Researcher: The target is a gammaproteobacterial protein annotated as dihydroorotate dehydrogenase, possibly one domain of it, and the binder is a nanobody.

Target: MYHLIYCTCPDQETAERIARQLISDKLAACVNILPGVSSIYEWQGQIEIAQEHLLLIKSQESLYATIETAIKALHPYQLPEIIAVAIERGSAEYLKWIDSCLSTD

Starting nanobody: QVQLVESGGGLVQAGGSLRLSCAASGFISNIKNMAWFRRAPGKEREFVAAINWDGSVTFYTDSVKGRFTISRDHAKNTVSLQMNSLRPEDTAVYYCAAWGVSERPRDVKYYWGQGTRVTVSA

A model of the two together, with the target as the first chain:
Amino acid sequence: MYHLIYCTCPDQETAERIARQLISDKLAACVNILPGVSSIYEWQGQIEIAQEHLLLIKSQESLYATIETAIKALHPYQLPEIIAVAIERGSAEYLKWIDSCLSTD
Amino acid sequence: QVQLVESGGGLVQAGGSLRLSCAASGFISNIKNMAWFRRAPGKEREFVAAINWDGSVTFYTDSVKGRFTISRDHAKNTVSLQMNSLRPEDTAVYYCAAWGVSERPRDVKYYWGQGTRVTVSA
């Protein structure tokens, strides 16, 4: 089962550091970094807005727990946003490429 | 509120070893994770290694895997970087960093040391 994992970061340096580590450790095949994300949420009765960077992490279900551990260790937030969705369909060649990136052999 | 002080830098010949230490003081219960970064002459600061609060999880940049080991000492509130098989390319100022806990969502508290210089001669 292939996963697309979402994680938001406070700045580009954090996003790149996490992305590079995930690729280097063969935990992700590719990580997109999207700047310009406005995150709107409530805190202590007030609506707040933060400017963030979004990571889109291409990987697989079996690596999720390891990826979450890695992000938590490298992420400055107390409660980083880490959520996954299953990739229902993808091009066969691209999905095979993901497999090749995640092989430990 | 948290102060980080690095030590252990110096001049060493290629193939040698150094042990860097980073002492944390102040409100250390507010530290989430600690890391080492380095800045080589003319280059941007780069990540070297990180360790989580309880020491159970460590990460390393590729160029130092197998040569560097990050560890922590609960009794002394210190994080260490054992650097073996040093190369001239490891020459840099090494900075200790920590991420602090913040109750406000999406707020970050970064703490940085002043840096310790490591020079590896050919």

Where do they meet?

Modeller: The site spans target helices carrying R17 and T69 to L74, the loop from H75 to Q78, and strands bearing Y41, W43 and E52. The nanobody's framework, CDR1 and CDR2 mostly face the helices, while CDR3 reaches across the loop to the strands. Numbering is sequential along each chain, not by an antibody scheme. All structures and effects on binding here are computed, and none is measured.

Researcher: In CDR3, R104 lies against target W43 and forms a salt bridge with target E48. What does R104->K do?

Modeller: It is predicted to be tolerated, with no gain, so the starting design remains the current lead. Lysine touches both target residues and keeps the salt bridge, so one long, positive side chain seems able to replace the other.

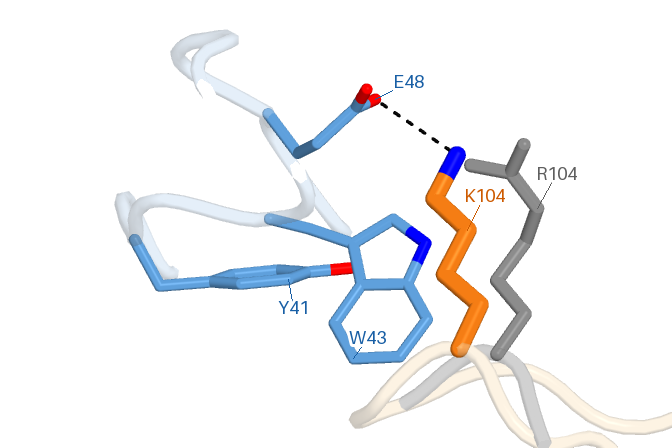
R104->K near target Y41, W43 and E48, with the old side chain gray, the new one orange and target residues blue. Here and below, any dashes link polar atoms that lie close in one sampled model; the text counts only contacts that most of the models share.

Researcher: What about V57->A/R106->S? Binder V57 rests on target T69. Binder R106 lies against target S39, Y41, A50 and Y77 and pairs with the target's E52 and E81.

Modeller: This variant is predicted to bind more weakly and is dropped. Alanine hardly reaches T69. Serine touches Y41 and Y77 and hydrogen-bonds to E52, but both salt bridges disappear. That is a plausible cause, though the mutations are not separated here.

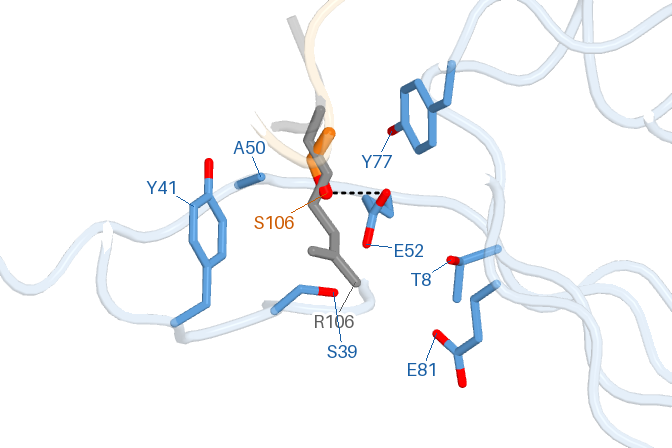
R106->S among target Y41, E52, Y77 and E81.

Researcher: And R106->F alone, replacing those same contacts with an aromatic ring?

Modeller: It scores below the current lead, so arginine stays. No reliable pose emerges, leaving the new contacts unknown. Phenylalanine has bulk but no charge, which probably suits the target's two glutamates poorly.

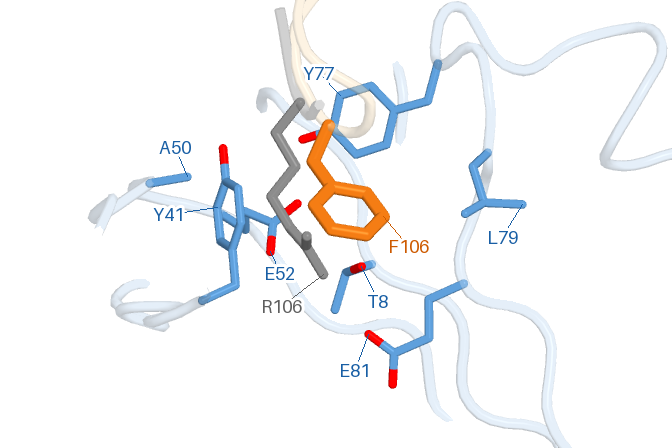
R106->F with target Y41, E52, Y77 and E81.

Researcher: Binder E103 only grazes target W43, and binder D107 grazes target Y77. How does E103->L/D107->S fare?

Modeller: It scores level with the current lead and is not kept. Both new side chains remain peripheral. Binder W99 trades contact with target R17 for H75, and binder R106 gains a hydrogen bond to target T8, without apparent net benefit.

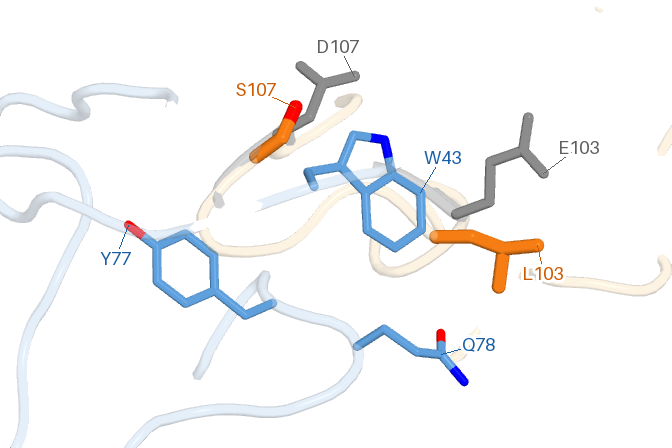
E103->L/D107->S near target W43, Y77 and Q78.

Researcher: Binder V108 sits against target P10, P76 and Y77. What happens with V108->A?

Modeller: It is predicted to bind more tightly and becomes the current lead. Alanine still touches both prolines, while binder K32 now lies against target Y77 and Q78. The smaller side chain may let the nanobody settle better around this loop, even though binder D62 moves near the similarly charged target D25.

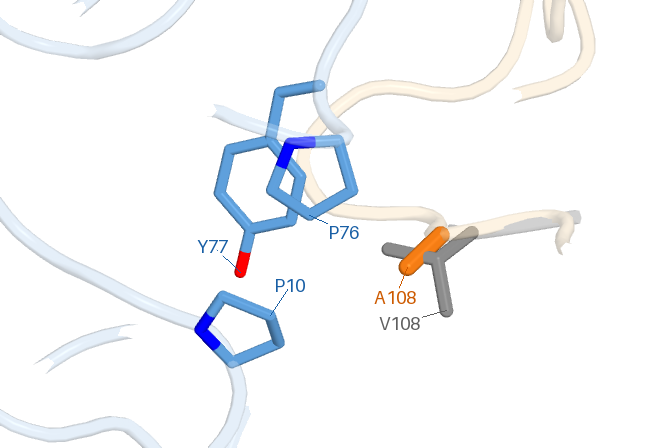
V108->A beside target P10, P76 and Y77.

Researcher: Neither N30 in CDR1 nor N52 in CDR2 makes a steady target contact. What of N30->S/N52->L?

Modeller: The pair is predicted to be neutral and is left behind. Serine makes no consistent contact, while leucine reaches target A73. Small shifts elsewhere may cancel out, as binder V101 gains contact with target Q78 and binder A108 loses target P10.

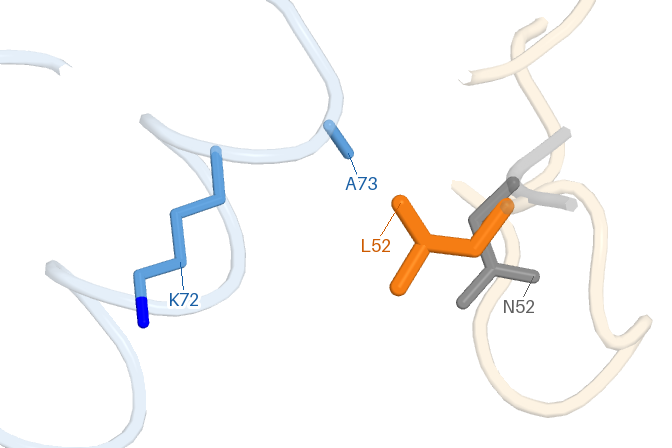
N52->L beside target K72 and A73.

Researcher: How about R104->M, where the binder's arginine touches target W43 and pairs with target E48?

Modeller: It scores about the same, and the current lead stands. Methionine lies against both residues without a salt bridge. This suggests that a long, flexible side chain matters more here than charge.

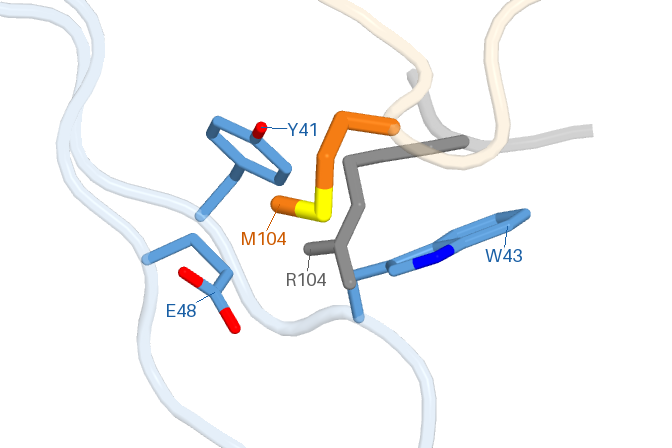
R104->M near target Y41, W43 and E48.

Researcher: What does N52->L do alone, given that the asparagine has no steady partner?

Modeller: It is predicted to be tolerated, no more, and is not adopted. Leucine again meets target A73, and binder K65 gains a hydrogen bond to target S24. Added contacts do not necessarily improve a design.

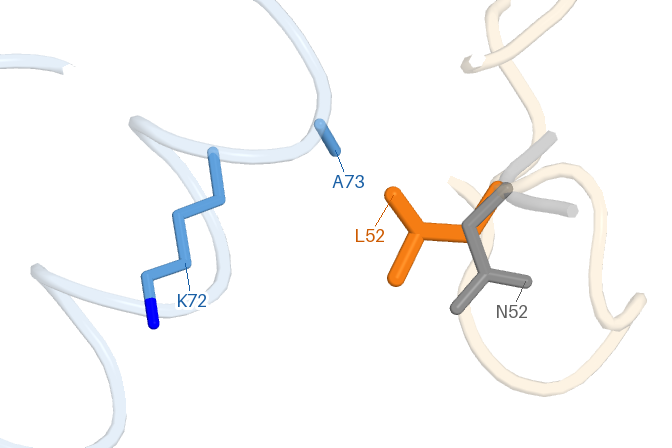
The single mutation N52->L with target K72 and A73.

Researcher: In the current lead, binder V101 only brushes target Q78. What about V101->L?

Modeller: Predicted binding is essentially unchanged, so valine stays. Leucine makes fuller contact with Q78, but binder K32 loses its hydrogen bonds to the backbone of target K72 and H75. The gains and losses may offset each other.

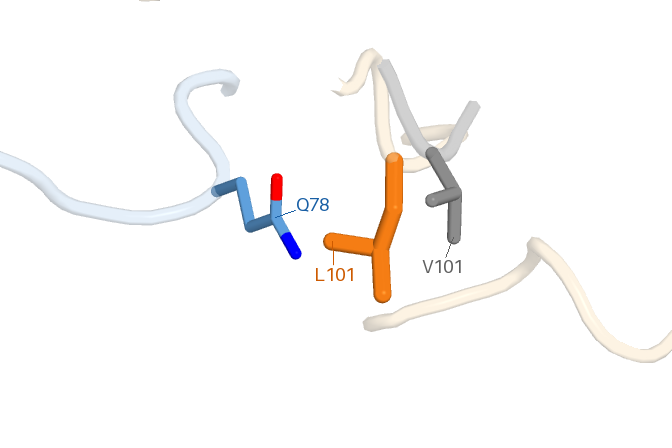
V101->L beside target Q78.

Researcher: And N52->L/V57->A, in CDR2? Binder N52 has no steady contact, and V57 rests on target T69.

Modeller: This variant outperforms the current lead in silico, and both mutations carry forward. Leucine now lies against target K72 as well as A73, while alanine scarcely touches T69. Since N52->L alone is neutral, trimming position 57 makes the difference in this pairing, perhaps by letting leucine sit closer to the helix. Whether V57->A would help alone is unknown.

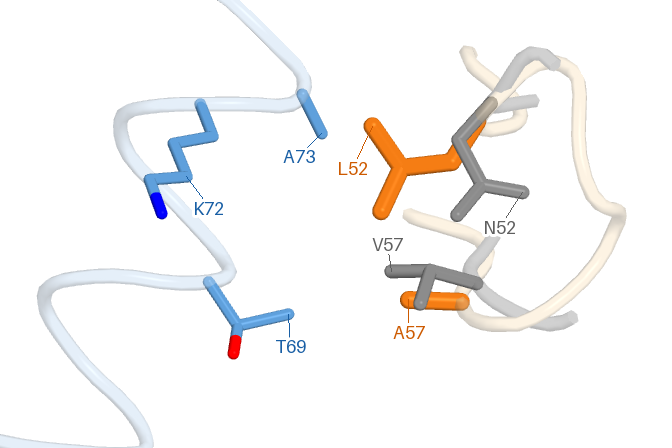
N52->L/V57->A along target T69, K72 and A73.

Researcher: Binder S102 has only a glancing contact with target Q78. What does S102->W do?

Modeller: It is expected to hurt and is discarded. Tryptophan gets no better hold on Q78. Binder K32 loses contact with that residue, and binder P105 loses its backbone hydrogen bond to target Y41. The large ring may disturb the way CDR3 sits.

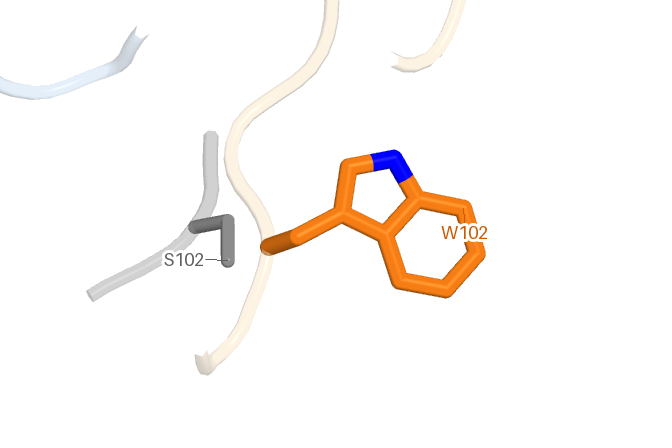
S102->W, with no target residue close enough to be drawn.

Researcher: What about N33->S/V101->L/S102->K? Binder N33 hydrogen-bonds to the backbone of target A73, V101 now rests on target Q78, and S102 skims it.

Modeller: Together they are predicted to be advantageous, and the variant becomes the current lead. Serine keeps the hydrogen bond and also nestles against A73, while binder A108 regains target Y77. Leucine and lysine hardly touch Q78. A closer fit at position 33 is plausible, but no single mutation can take the credit.

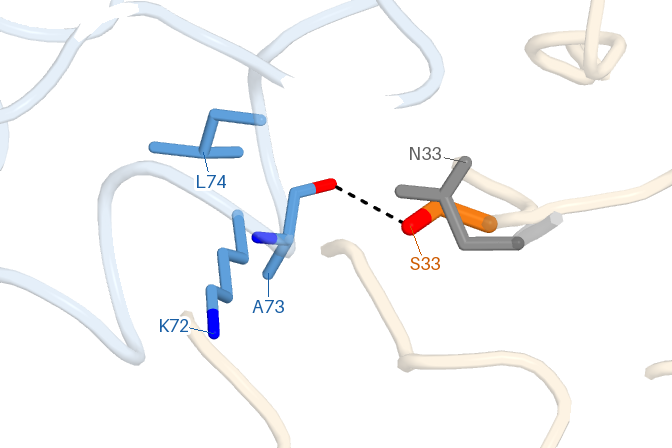
N33->S beside target K72, A73 and L74.

Researcher: Consider A50->R/L52->W/G100->H. Binder A50 lightly touches target L74, binder L52 rests on target A73, and binder G100 grazes target P76.

Modeller: This variant scores far below the current lead and is dropped. It has no dependable pose from which to read contacts. All three residues grow substantially close to the target, so crowding is a reasonable guess, with no one culprit identifiable.

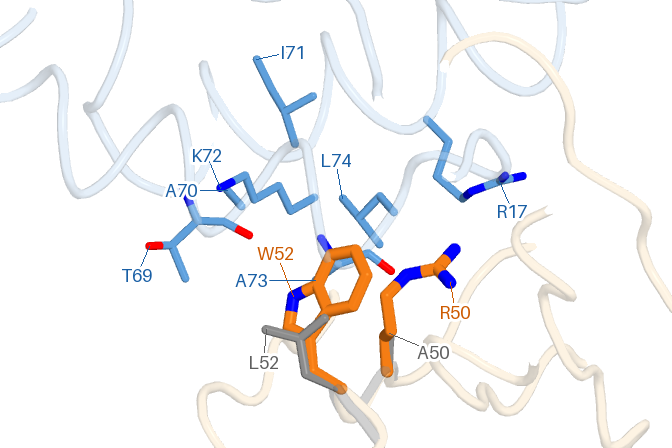
A50->R/L52->W laid onto the earlier design's pose, near target R17 and T69 to L74.

Researcher: Binder R104 still touches target W43 and pairs with target E48. How does R104->I fare?

Modeller: It underperforms in silico, so arginine stays. Isoleucine keeps W43 but loses E48 altogether. Because uncharged methionine is tolerated, albeit in an earlier lead, the shorter, branched shape is a likelier cause than the missing charge.

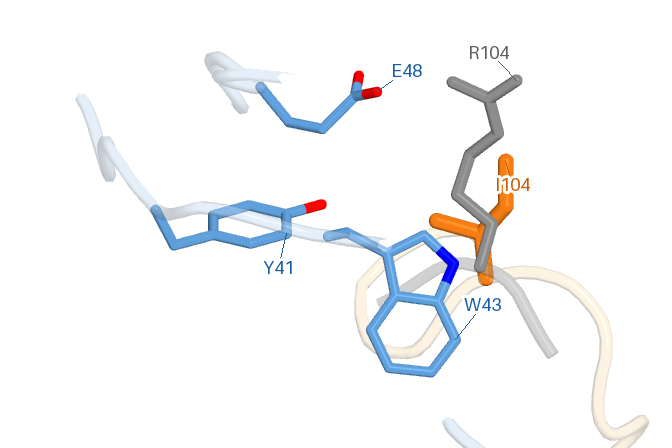
R104->I near target Y41, W43 and E48.

Researcher: What of G100->L/E103->M/Y110->W? Binder G100 skims target P76, and E103 now lies on target W43. Binder Y110 touches P76 and hydrogen-bonds to target T14.

Modeller: It is predicted to be severely damaging and is not kept. The pose is too uncertain to show why. Tryptophan lacks tyrosine's hydroxyl, and leucine may not fit where glycine does. Both variants that replace G100 fare very poorly, though neither isolates it.

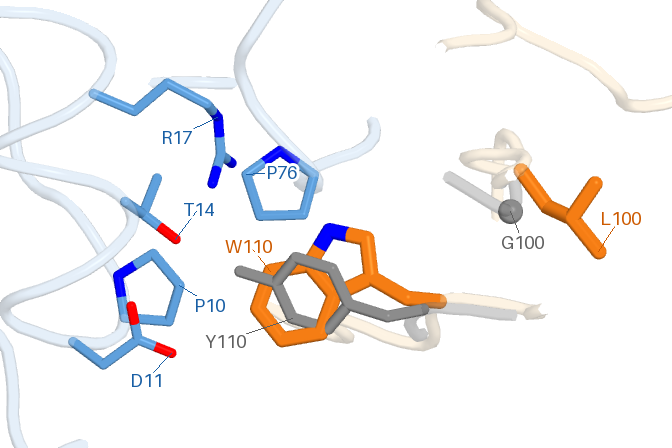
G100->L/Y110->W near target P10, T14, R17 and P76.

Researcher: Binder D107 is at the fringe of target P76 and Y77. What does D107->E do?

Modeller: It is expected to help and joins the current lead. Glutamate remains just as peripheral. Binder R106 gains a hydrogen bond to target T8, while binder D62 loses one to target S24. The T8 bond also appears in neutral variants, so the contacts do not explain the gain.

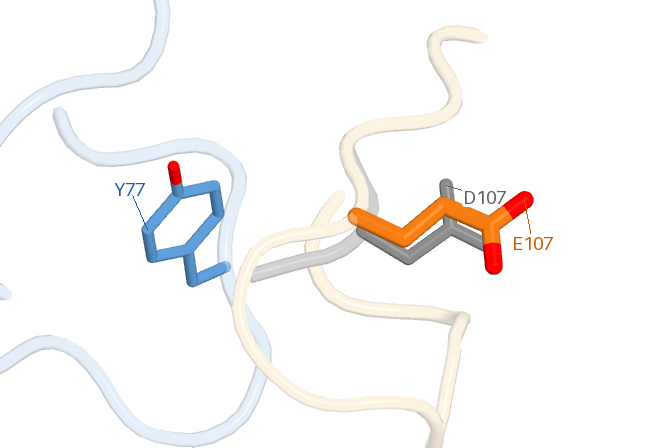
D107->E beside target Y77.

Researcher: And R106->N? The binder's arginine now bonds to target T8, alongside its salt bridges to E52 and E81 and its contacts with S39, Y41, A50 and Y77.

Modeller: The variant is predicted to bind more weakly and is set aside. Asparagine retains only the two tyrosines. Like serine and phenylalanine, it lacks the combination of reach and positive charge that this acidic patch appears to prefer.

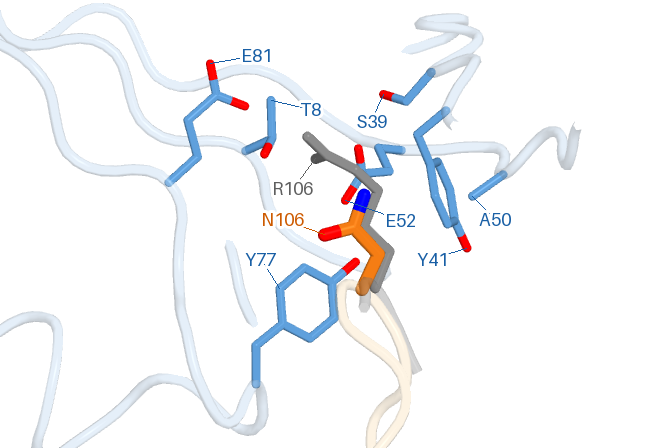
R106->N among target T8, Y41, E52, Y77 and E81.

Researcher: Which design is best overall?

Modeller: The one carrying N33->S/N52->L/V57->A/V101->L/S102->K/D107->E/V108->A, which is predicted to bind far more tightly than the start and has a confidently modelled interface.

Final nanobody: QVQLVESGGGLVQAGGSLRLSCAASGFISNIKSMAWFRRAPGKEREFVAAILWDGSATFYTDSVKGRFTISRDHAKNTVSLQMNSLRPEDTAVYYCAAWGLKERPREAKYYWGQGTRVTVSA

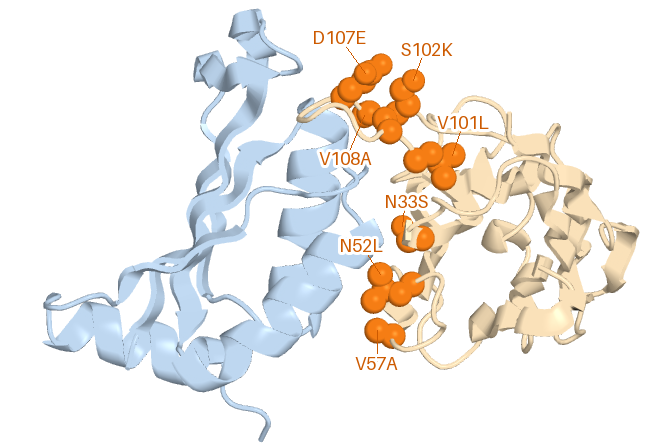
The final complex, with the target pale blue, the binder pale orange and side chains that differ from the start as orange spheres.

Researcher: What does this target want from a binder?

Modeller: The predictions most clearly favor arginine at binder position 106, lying against target Y41 and Y77 and pairing with target E52 and E81. At 104 they favor a long, flexible side chain reaching target W43 and E48, with charge apparently optional. They prefer a small alanine at 108 against the target's prolines, and leucine at 52 together with alanine at 57 along the helix. Serine at 33 and glutamate at 107 belong to the best design, for less certain reasons.

Other modelled contacts persist without being probed by mutation. Binder K32 hydrogen-bonds to the target backbone at K72, H75 and Y77. The binder's aromatic F37, F47 and F59 cover the helices, its W99 and P105 meet target P76 and Y41 respectively, and its K65 pairs with target D25.

The predictions disfavor replacing binder R106, and placing isoleucine at 104 or tryptophan at 102. They also argue against adding bulk at several of positions 50, 52, 100 and 110 at once, which makes keeping G100 and Y110 the cautious choice.